Biochemist: The target is the LytTR family DNA-binding domain-containing protein from Enterococcus cecorum.

Target sequence: MKIPLKNLRYIESNGMHKIRFVGPNLQYEFYLPLNQVEVLHEGLLRIHRSFIVNKHAVKDVSRGKRIVQLKDNTLLPLSRTYFSKVIDDLEKVCQ

Starting minibinder sequence: QSIPDKIYQKGKKNGISQKVTAIAILLLLMSDTINEAINLIKKKAKKMPKFKDTFEKAIKVIEQY

Predicted starting complex, target first:
């Protein structure tokens, strides 16, 4: 059986020290802070105090609407704190 | 049952470090190939020798495919 490679969409925090890895037909939960996870792979991008995205899952970013849109059309909030870094990192990935 | 599911369930059953289990699953879900994931997990394991056995168990599950 083949594994579902490159299948992570985003990671969310519930604000109570629990995070969830989210993707198509998958959800895994851990008791870890987002700041320990965001540094584990260069394709991860912190967009909000509660969200890390996989850069390859991103379809579009709207600074005016403060939203990151994923390729599955999920909408996630983009915090003002992360605007400049998110825009810079996603422009370097060429989308 | 997928490989990340097997690793996740083994982590829960054995009461093992959630950080090690999360790292292994994350690297699987972020990688293009099985070999890429294994190489990244091995690199993390070298930096965390206290968790060597848990990383080796995760790699063995992946290598069966």
């Amino acid at each position: 059986m083949k594994i579902p490679l490159k299948n992570l969409r985003y990671i969310e925090s519930n604000g109570m020290h629990k995070i969830r890895f989210v993707g198509p037909n998958l959800q895994y939960e851990f008791y870890l802070p987002l700041n320990q996870v965001e540094v584990l792979h260069e394709g991860l991008l912190r967009i909000h105090r509660s969200f890390i995205v996989n850069k390859h899952a991103v379809k579009d970013v709207s600074r005016g609407k403060r939203i990151v849109q994923l390729k599955d059309n999920t909408l996630l909030p983009l915090s003002r704190t992360y605007f400049s870094k998110v825009i810079d990192d996603l422009e370097k990935v060429c989308q | 049952q997928s490989i990340p599911d097997k690793i996740y369930q083994k982590g829960k059953k054995n009461g093992i470090s959630q950080k090690v289990t999360a790292i292994a699953i994350l690297l699987l879900l972020m990688s293009d190939t099985i070999n890429e994931a294994i190489n990244l997990i091995k690199k993390k394991a070298k930096k965390m020798p206290k968790f060597k056995d848990t990383f080796e168990k995760a790699i063995k599950v992946i290598e069966q495919y």

Structural biologist: All the structures and binding changes here are computed predictions, not experimental observations.

Biochemist: What does mutating the binder's aspartate 32 to glutamate do?

Structural biologist: It is predicted to be neutral. In this loop, either acid lies against the target's Lys6 and forms a salt bridge with it, so the extra length seems to add little. The starting design remains the parent, on which the next mutant is built.

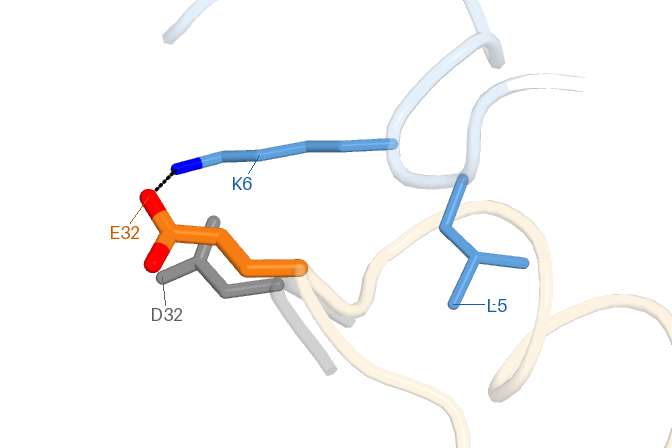
Aspartate 32 to glutamate, with the old side chain in gray, the new one in orange, and the target's Leu5 and Lys6 in blue. Only one of the repeated predictions is pictured each time, with dashes for its possible hydrogen bonds; the description keeps to bonds found in a majority of the models.

Biochemist: How about lysine 44 to arginine, in helix 3?

Structural biologist: That mutation is predicted to be beneficial. Lysine only grazes the target's Leu40, whereas arginine rests against it, hydrogen-bonds to the backbone of Val39 and forms a salt bridge with Glu42. The binder's Met48 and Phe55 also gain contacts there, though a few others are lost. Arginine's broad, charged tip probably helps by engaging several partners at once. This mutant becomes the parent.

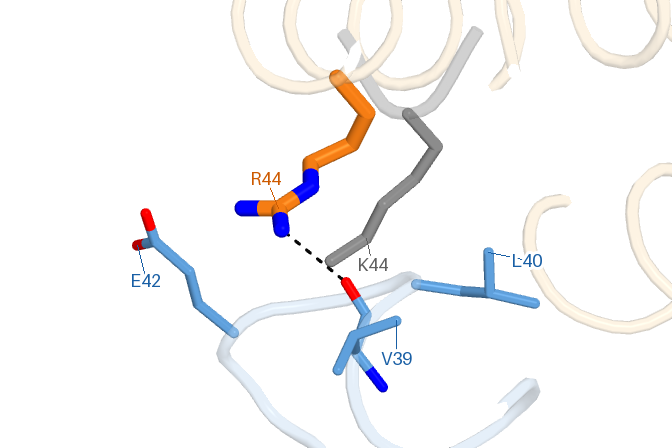
Lysine 44 to arginine near target Val39, Leu40 and Glu42, with the old binder laid onto the new pose.

Biochemist: And isoleucine 34 to leucine, in the same helix?

Structural biologist: The prediction is neutral, so the parent stays. Isoleucine has no steady contact, while leucine reaches the target's Ile3 and Leu5. That gain may be offset elsewhere, since the binder loses the Arg44 salt bridge and the Met48 and Phe55 contacts.

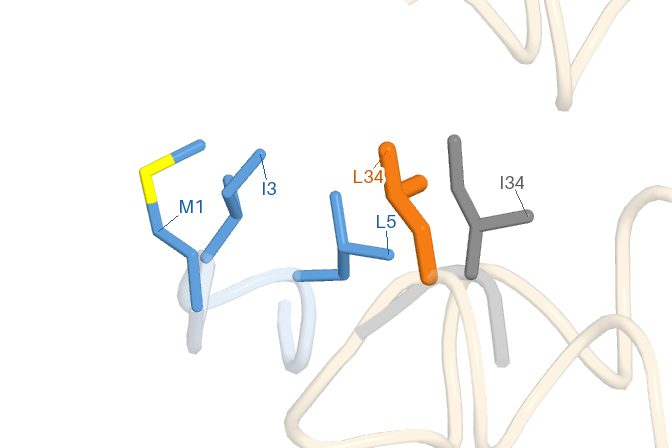
Isoleucine 34 to leucine, with target Met1, Ile3 and Leu5.

Biochemist: What happens with asparagine 14 to glutamate, in helix 1?

Structural biologist: It is predicted to be beneficial. Neither residue touches the target consistently, so the contacts don't explain the gain. Glu14 joins Arg44 in the parent.

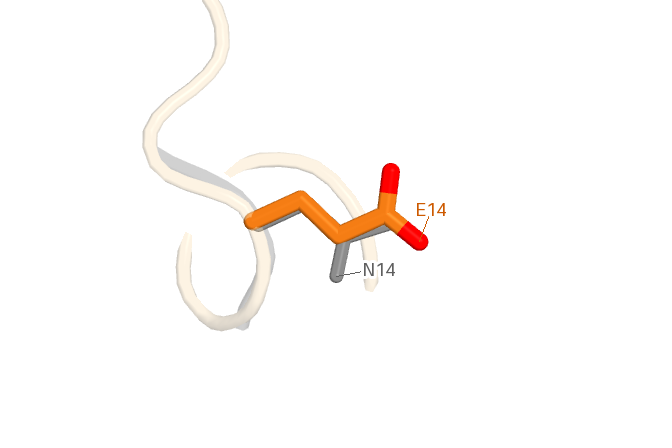
Asparagine 14 to glutamate, with no target residue close enough to draw.

Biochemist: Staying in helix 1, what about aspartate 5 to glycine?

Structural biologist: This one is predicted to be neutral. The aspartate side chain touches and hydrogen-bonds to Tyr28, on a target strand. Glycine gives up both interactions but keeps the backbone hydrogen bond to that tyrosine, which suggests the side chain is dispensable. The parent is unchanged.

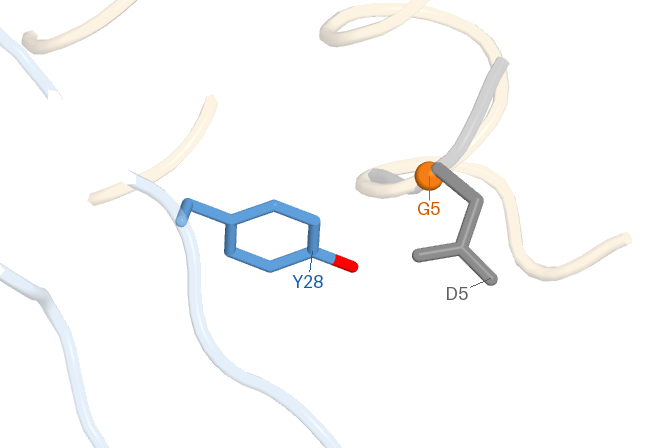
Aspartate 5 to glycine, beside target Tyr28.

Biochemist: In helix 2, how does glutamine 18 to valine fare?

Structural biologist: It is predicted to be deleterious. Glutamine lies against the target's Phe30 and hydrogen-bonds to the backbone of Tyr31. Valine keeps Phe30 and adds the target's Leu32, but its side chain cannot make that bond, which is a likely cost. The salt bridges from binder Arg44 and Lys47 to target Glu42 also disappear. Gln18 stays.

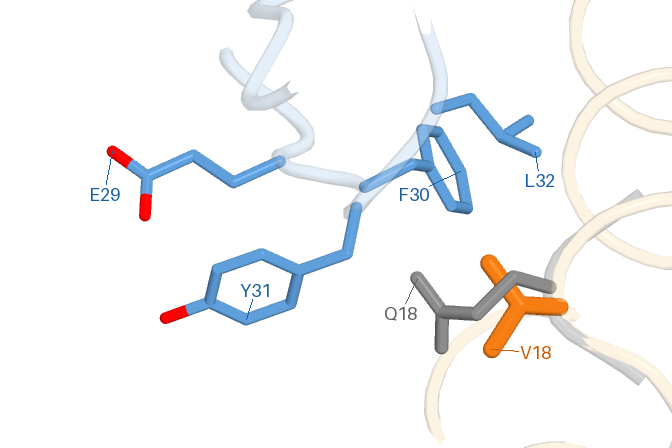
Glutamine 18 to valine, with target Glu29, Phe30, Tyr31 and Leu32.

Biochemist: What about the binder's leucine 26 to tyrosine?

Structural biologist: The predicted effect is strongly deleterious. From helix 2, leucine nestles among the target's Phe21, Leu40 and Leu44. Tyrosine retains those neighbors, reaches His41 and even hydrogen-bonds to its backbone. I infer that a larger ring with a polar tip fits this hydrophobic patch poorly despite the added contacts. The parent keeps leucine.

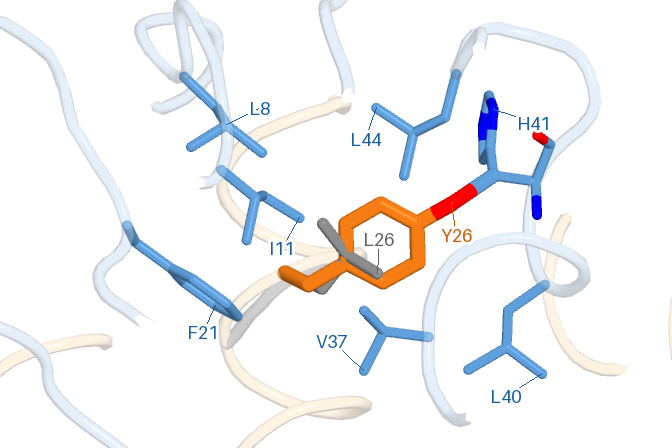
Leucine 26 to tyrosine, among target residues including Phe21, Leu40, His41 and Leu44.

Biochemist: And isoleucine 23 to glutamate, a turn earlier?

Structural biologist: That is predicted to be deleterious, so isoleucine stays. Both side chains touch the target's Leu40, but a carboxylate is probably a poor partner for that nonpolar surface. The binder also loses its Leu27 contact with target His41 and both salt bridges to target Glu42.

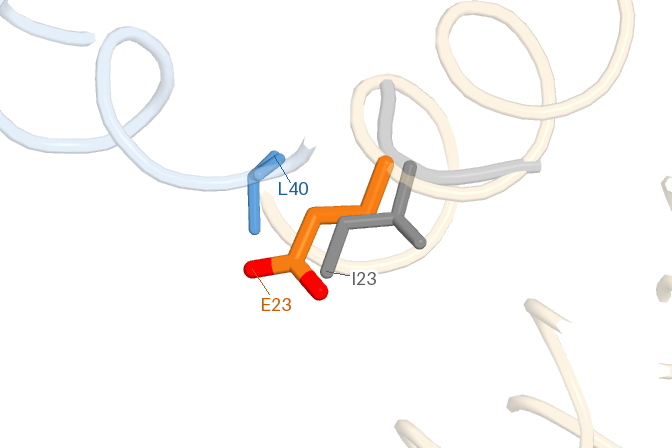
Isoleucine 23 to glutamate, beside target Leu40.

Biochemist: What does alanine 22 to phenylalanine do next door?

Structural biologist: It is predicted to be deleterious. Alanine touches only the target's Phe30, while phenylalanine also reaches Ile19, Phe21, Leu32, Val37 and Leu40. Meanwhile, binder Leu29 loses target Tyr28, and binder Arg44 loses target Leu40 and Glu42. The ring may take up too much room for the surrounding interface to settle. Ala22 is retained.

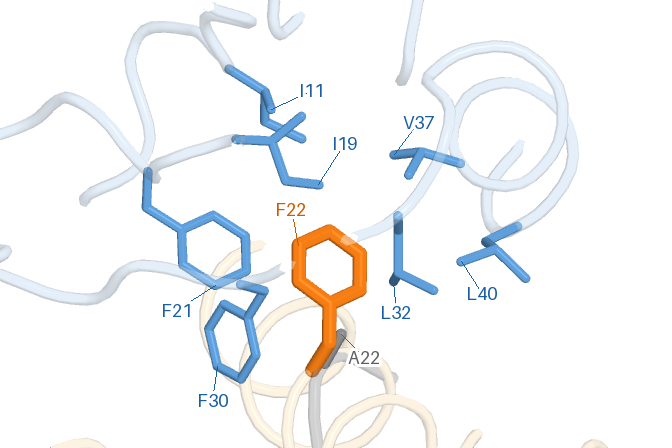
Alanine 22 to phenylalanine, among target residues including Ile19, Phe21, Phe30, Leu32, Val37 and Leu40.

Biochemist: How does leucine 28 to threonine compare with the parent?

Structural biologist: The prediction is deleterious, and leucine stays. Either residue only brushes the target's Leu5, so the contacts offer no explanation. Threonine is less favorable in helices and might destabilize helix 2, but that is conjecture.

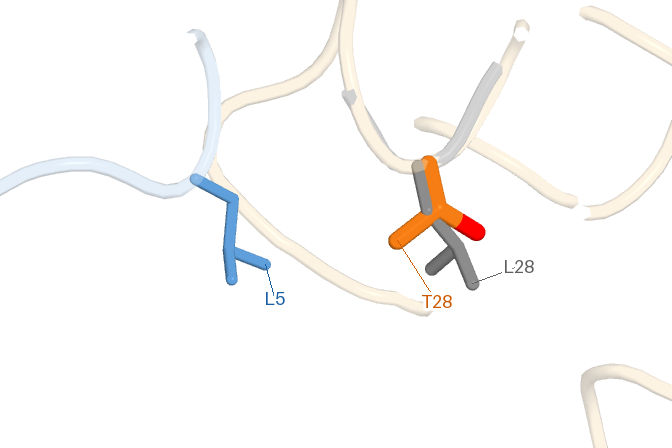
Leucine 28 to threonine, near target Leu5.

Biochemist: What about glutamine 18 to tryptophan?

Structural biologist: That is predicted to be strongly deleterious. Tryptophan still touches the target's Phe30 but, like valine, loses the hydrogen bond to the Tyr31 backbone, and the salt bridges to target Glu42 go again. Both mutants point to glutamine's amide as useful, and tryptophan's bulk may add a further penalty. The parent keeps Gln18.

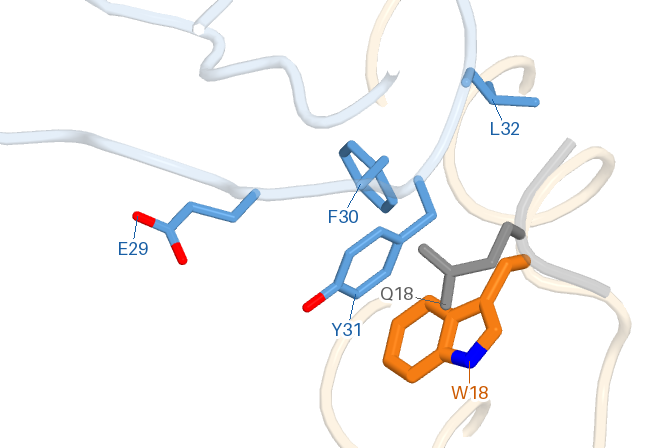
Glutamine 18 to tryptophan, with target Glu29, Phe30, Tyr31 and Leu32.

Biochemist: Lysine 19 to glutamate reverses a charge on helix 2. What follows?

Structural biologist: It is predicted to be neutral. Lysine leans on the target's Leu32, while glutamate only skims Leu32 and Gln36. Neither that contact nor the positive charge appears to matter much, and the parent stays as it is.

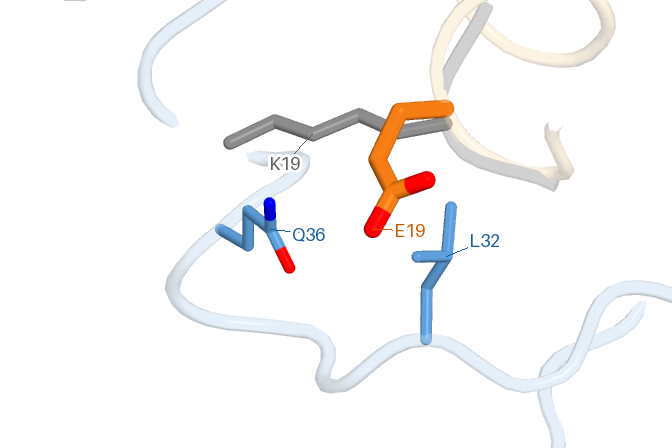
Lysine 19 to glutamate, near target Leu32 and Gln36.

Biochemist: And leucine 29 to glycine, toward the end of that helix?

Structural biologist: This mutation is predicted to be deleterious. Leucine fits against the target's Lys6, Leu8, Leu26 and Tyr28 and makes a backbone hydrogen bond with Leu8. Glycine bonds to the backbones of target Asn7 and Leu8 but has no side chain to fill the space. Lost packing, perhaps with a more flexible helix, is the likely cost. Leu29 stays.

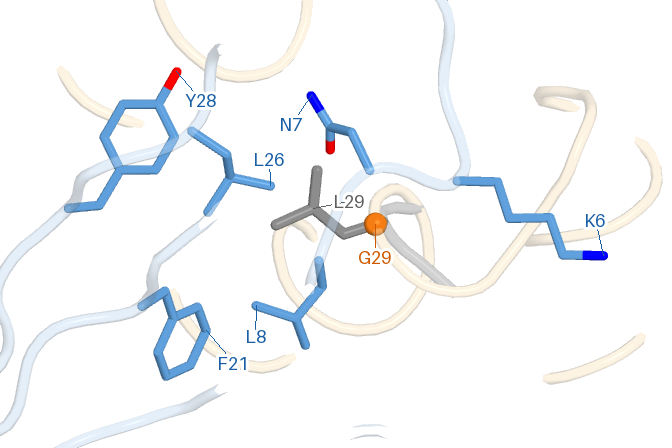
Leucine 29 to glycine, with target Lys6, Asn7, Leu8, Phe21, Leu26 and Tyr28.

Biochemist: Back in helix 1, what does tyrosine 8 to valine do?

Structural biologist: Its predicted effect is deleterious. Tyrosine spans the target's Tyr28 and Phe30 and hydrogen-bonds to the backbone of Glu29 between them. Valine holds on to Tyr28 alone, so this strand seems to favor the ring's reach and its hydroxyl. The parent retains Tyr8.

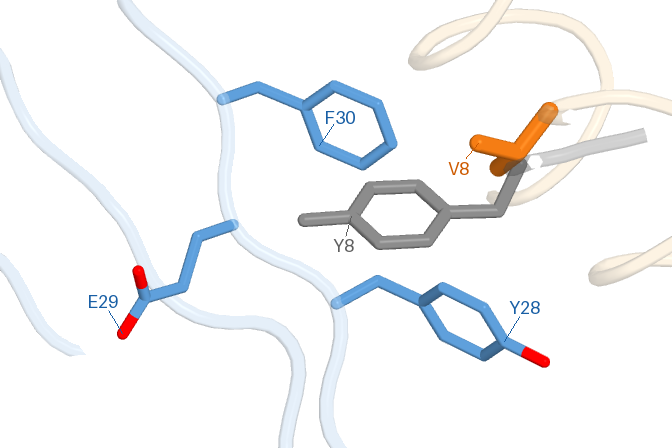
Tyrosine 8 to valine, alongside target Tyr28, Glu29 and Phe30.

Biochemist: How about isoleucine 25 to tryptophan, in helix 2?

Structural biologist: It is predicted to be strongly deleterious. Isoleucine meets the target's Phe21 and Tyr28, whereas tryptophan meets only Tyr28. Binder Tyr8 also loses its bond to target Glu29, and binder Gln18 its contact with target Phe30. The large ring probably cannot fit without disturbing its neighbors. Ile25 stays.

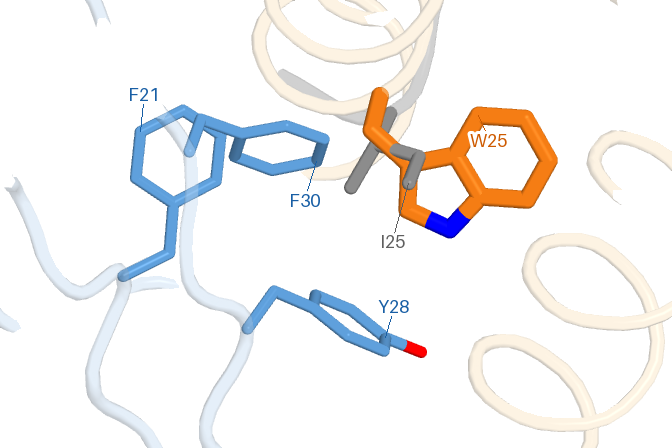
Isoleucine 25 to tryptophan, with target Phe21, Tyr28 and Phe30.

Biochemist: What is the outcome for methionine 30 to arginine?

Structural biologist: The prediction is strongly deleterious. At the end of helix 2, methionine tucks among the target's Leu8, His41, Gly43, Leu44 and Asn54. Arginine keeps only His41, hydrogen-bonding to it, and picks up the target's Leu5. The site apparently suits a flexible, nonpolar chain much better than a charged one, and the parent keeps methionine.

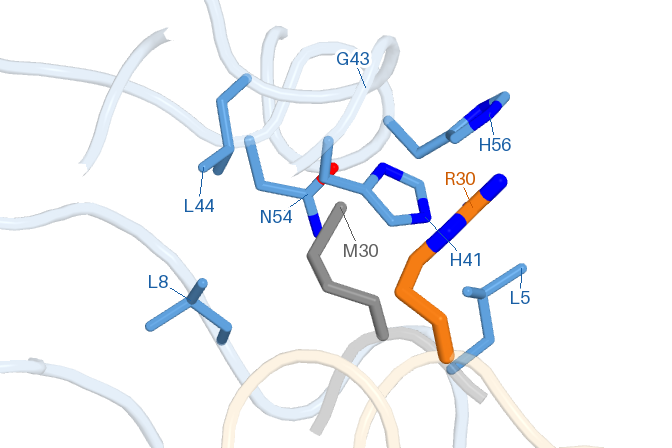
Methionine 30 to arginine, among target residues including Leu5, Leu8, His41, Gly43, Leu44 and Asn54.

Biochemist: And isoleucine 25 to serine?

Structural biologist: That is predicted to be deleterious. Serine trades the target's Phe21 and Tyr28 for Phe30, the binder shifts on the target, and binder Asp5 loses its hold on Tyr28. Serine and tryptophan both forfeit Phe21, suggesting that a medium-sized hydrophobic residue helps seat this helix. Isoleucine stays.

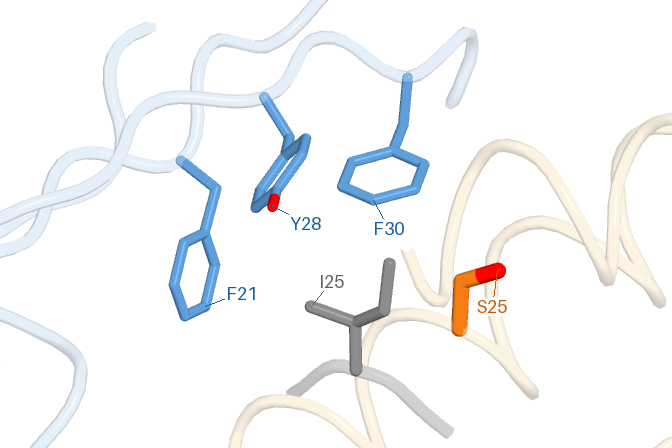
Isoleucine 25 to serine, with target Phe21, Tyr28 and Phe30.

Biochemist: What happens with arginine 44 to glutamine?

Structural biologist: It is predicted to be deleterious. Like the original lysine, glutamine hardly reaches the target's Leu40 and makes neither the Val39 hydrogen bond nor the Glu42 salt bridge. The binder's Lys47, Met48 and Phe55 lose their contacts too. Together, the three residues suggest that arginine's reach and tip geometry matter beyond charge alone. Arg44 remains.

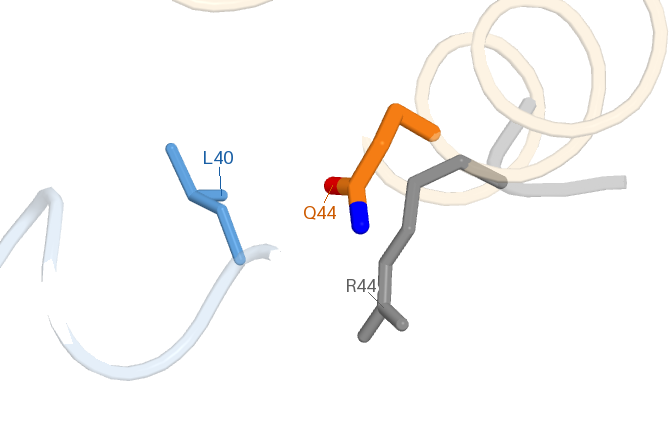
Arginine 44 to glutamine near target Leu40, with the old binder laid onto the new pose.

Biochemist: How does leucine 27 to phenylalanine fare, in helix 2?

Structural biologist: It is predicted to be beneficial. Leucine touches the target's His41, while phenylalanine covers both His41 and Leu40. Binder Leu26 also gains target His41, and binder Gln18 gains target Leu32, although Arg44 no longer rests on Leu40. The flat ring plausibly covers more of the surface where the target's helix becomes a loop. This mutant becomes the parent.

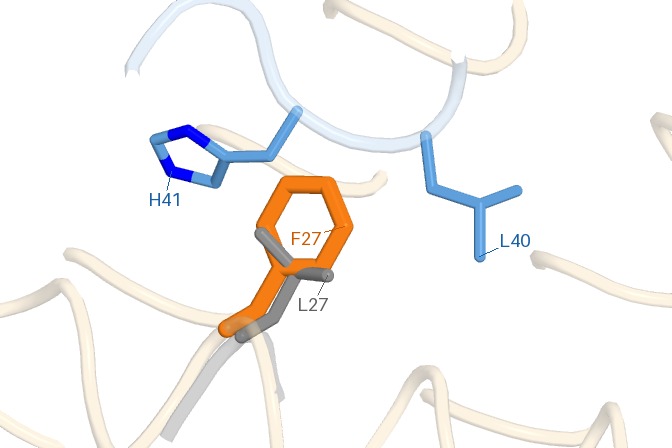
Leucine 27 to phenylalanine, beside target Leu40 and His41.

Biochemist: Which design ranks highest overall?

Structural biologist: The one combining lysine 44 to arginine, asparagine 14 to glutamate and leucine 27 to phenylalanine. Together they are predicted to be strongly beneficial relative to the start, and the interface is modelled with confidence.

Its sequence is: QSIPDKIYQKGKKEGISQKVTAIAILFLLMSDTINEAINLIKKRAKKMPKFKDTFEKAIKVIEQY

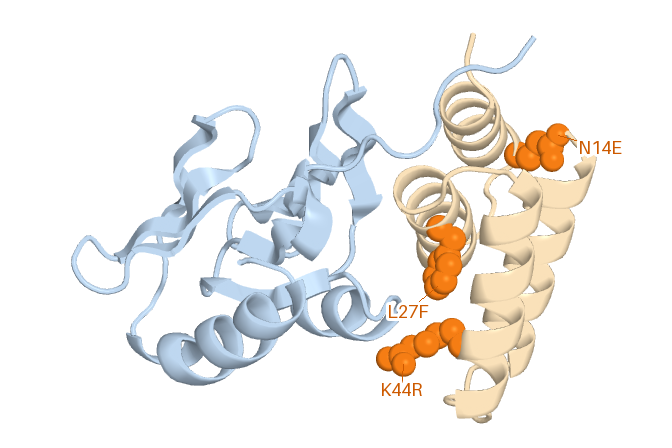
The whole final complex, with the target in pale blue, the binder in pale orange, and the mutated side chains Glu14, Phe27 and Arg44 as orange spheres.

Biochemist: So what does this target want from a binder?

Structural biologist: The predictions favor a closely fitted hydrophobic face on helix 2. That means a small residue at binder position 22, medium-sized aliphatic chains at 23, 25, 26 and 29, an aromatic ring at 27 and methionine at 30. These cover the target's Phe21, Tyr28 and Phe30, along with Leu8, Leu40, His41 and Leu44.

Around that face, they favor side chains that hydrogen-bond to the target's backbone: binder Tyr8 to Glu29, Gln18 to Tyr31 and Arg44 to Val39, with the arginine also pairing with target Glu42. The binder's Glu14 and Leu28 are preferred for reasons the contacts don't reveal, while positions 5, 19, 32 and 34 tolerate the substitutions tried.

They disfavor bulky rings at binder positions 18, 22, 25 and 26, glutamate at 23, arginine at 30, and shorter side chains at 8, 18, 25, 29 and 44. A side chain's fit to its site appears to matter more for predicted binding than how many target residues it touches.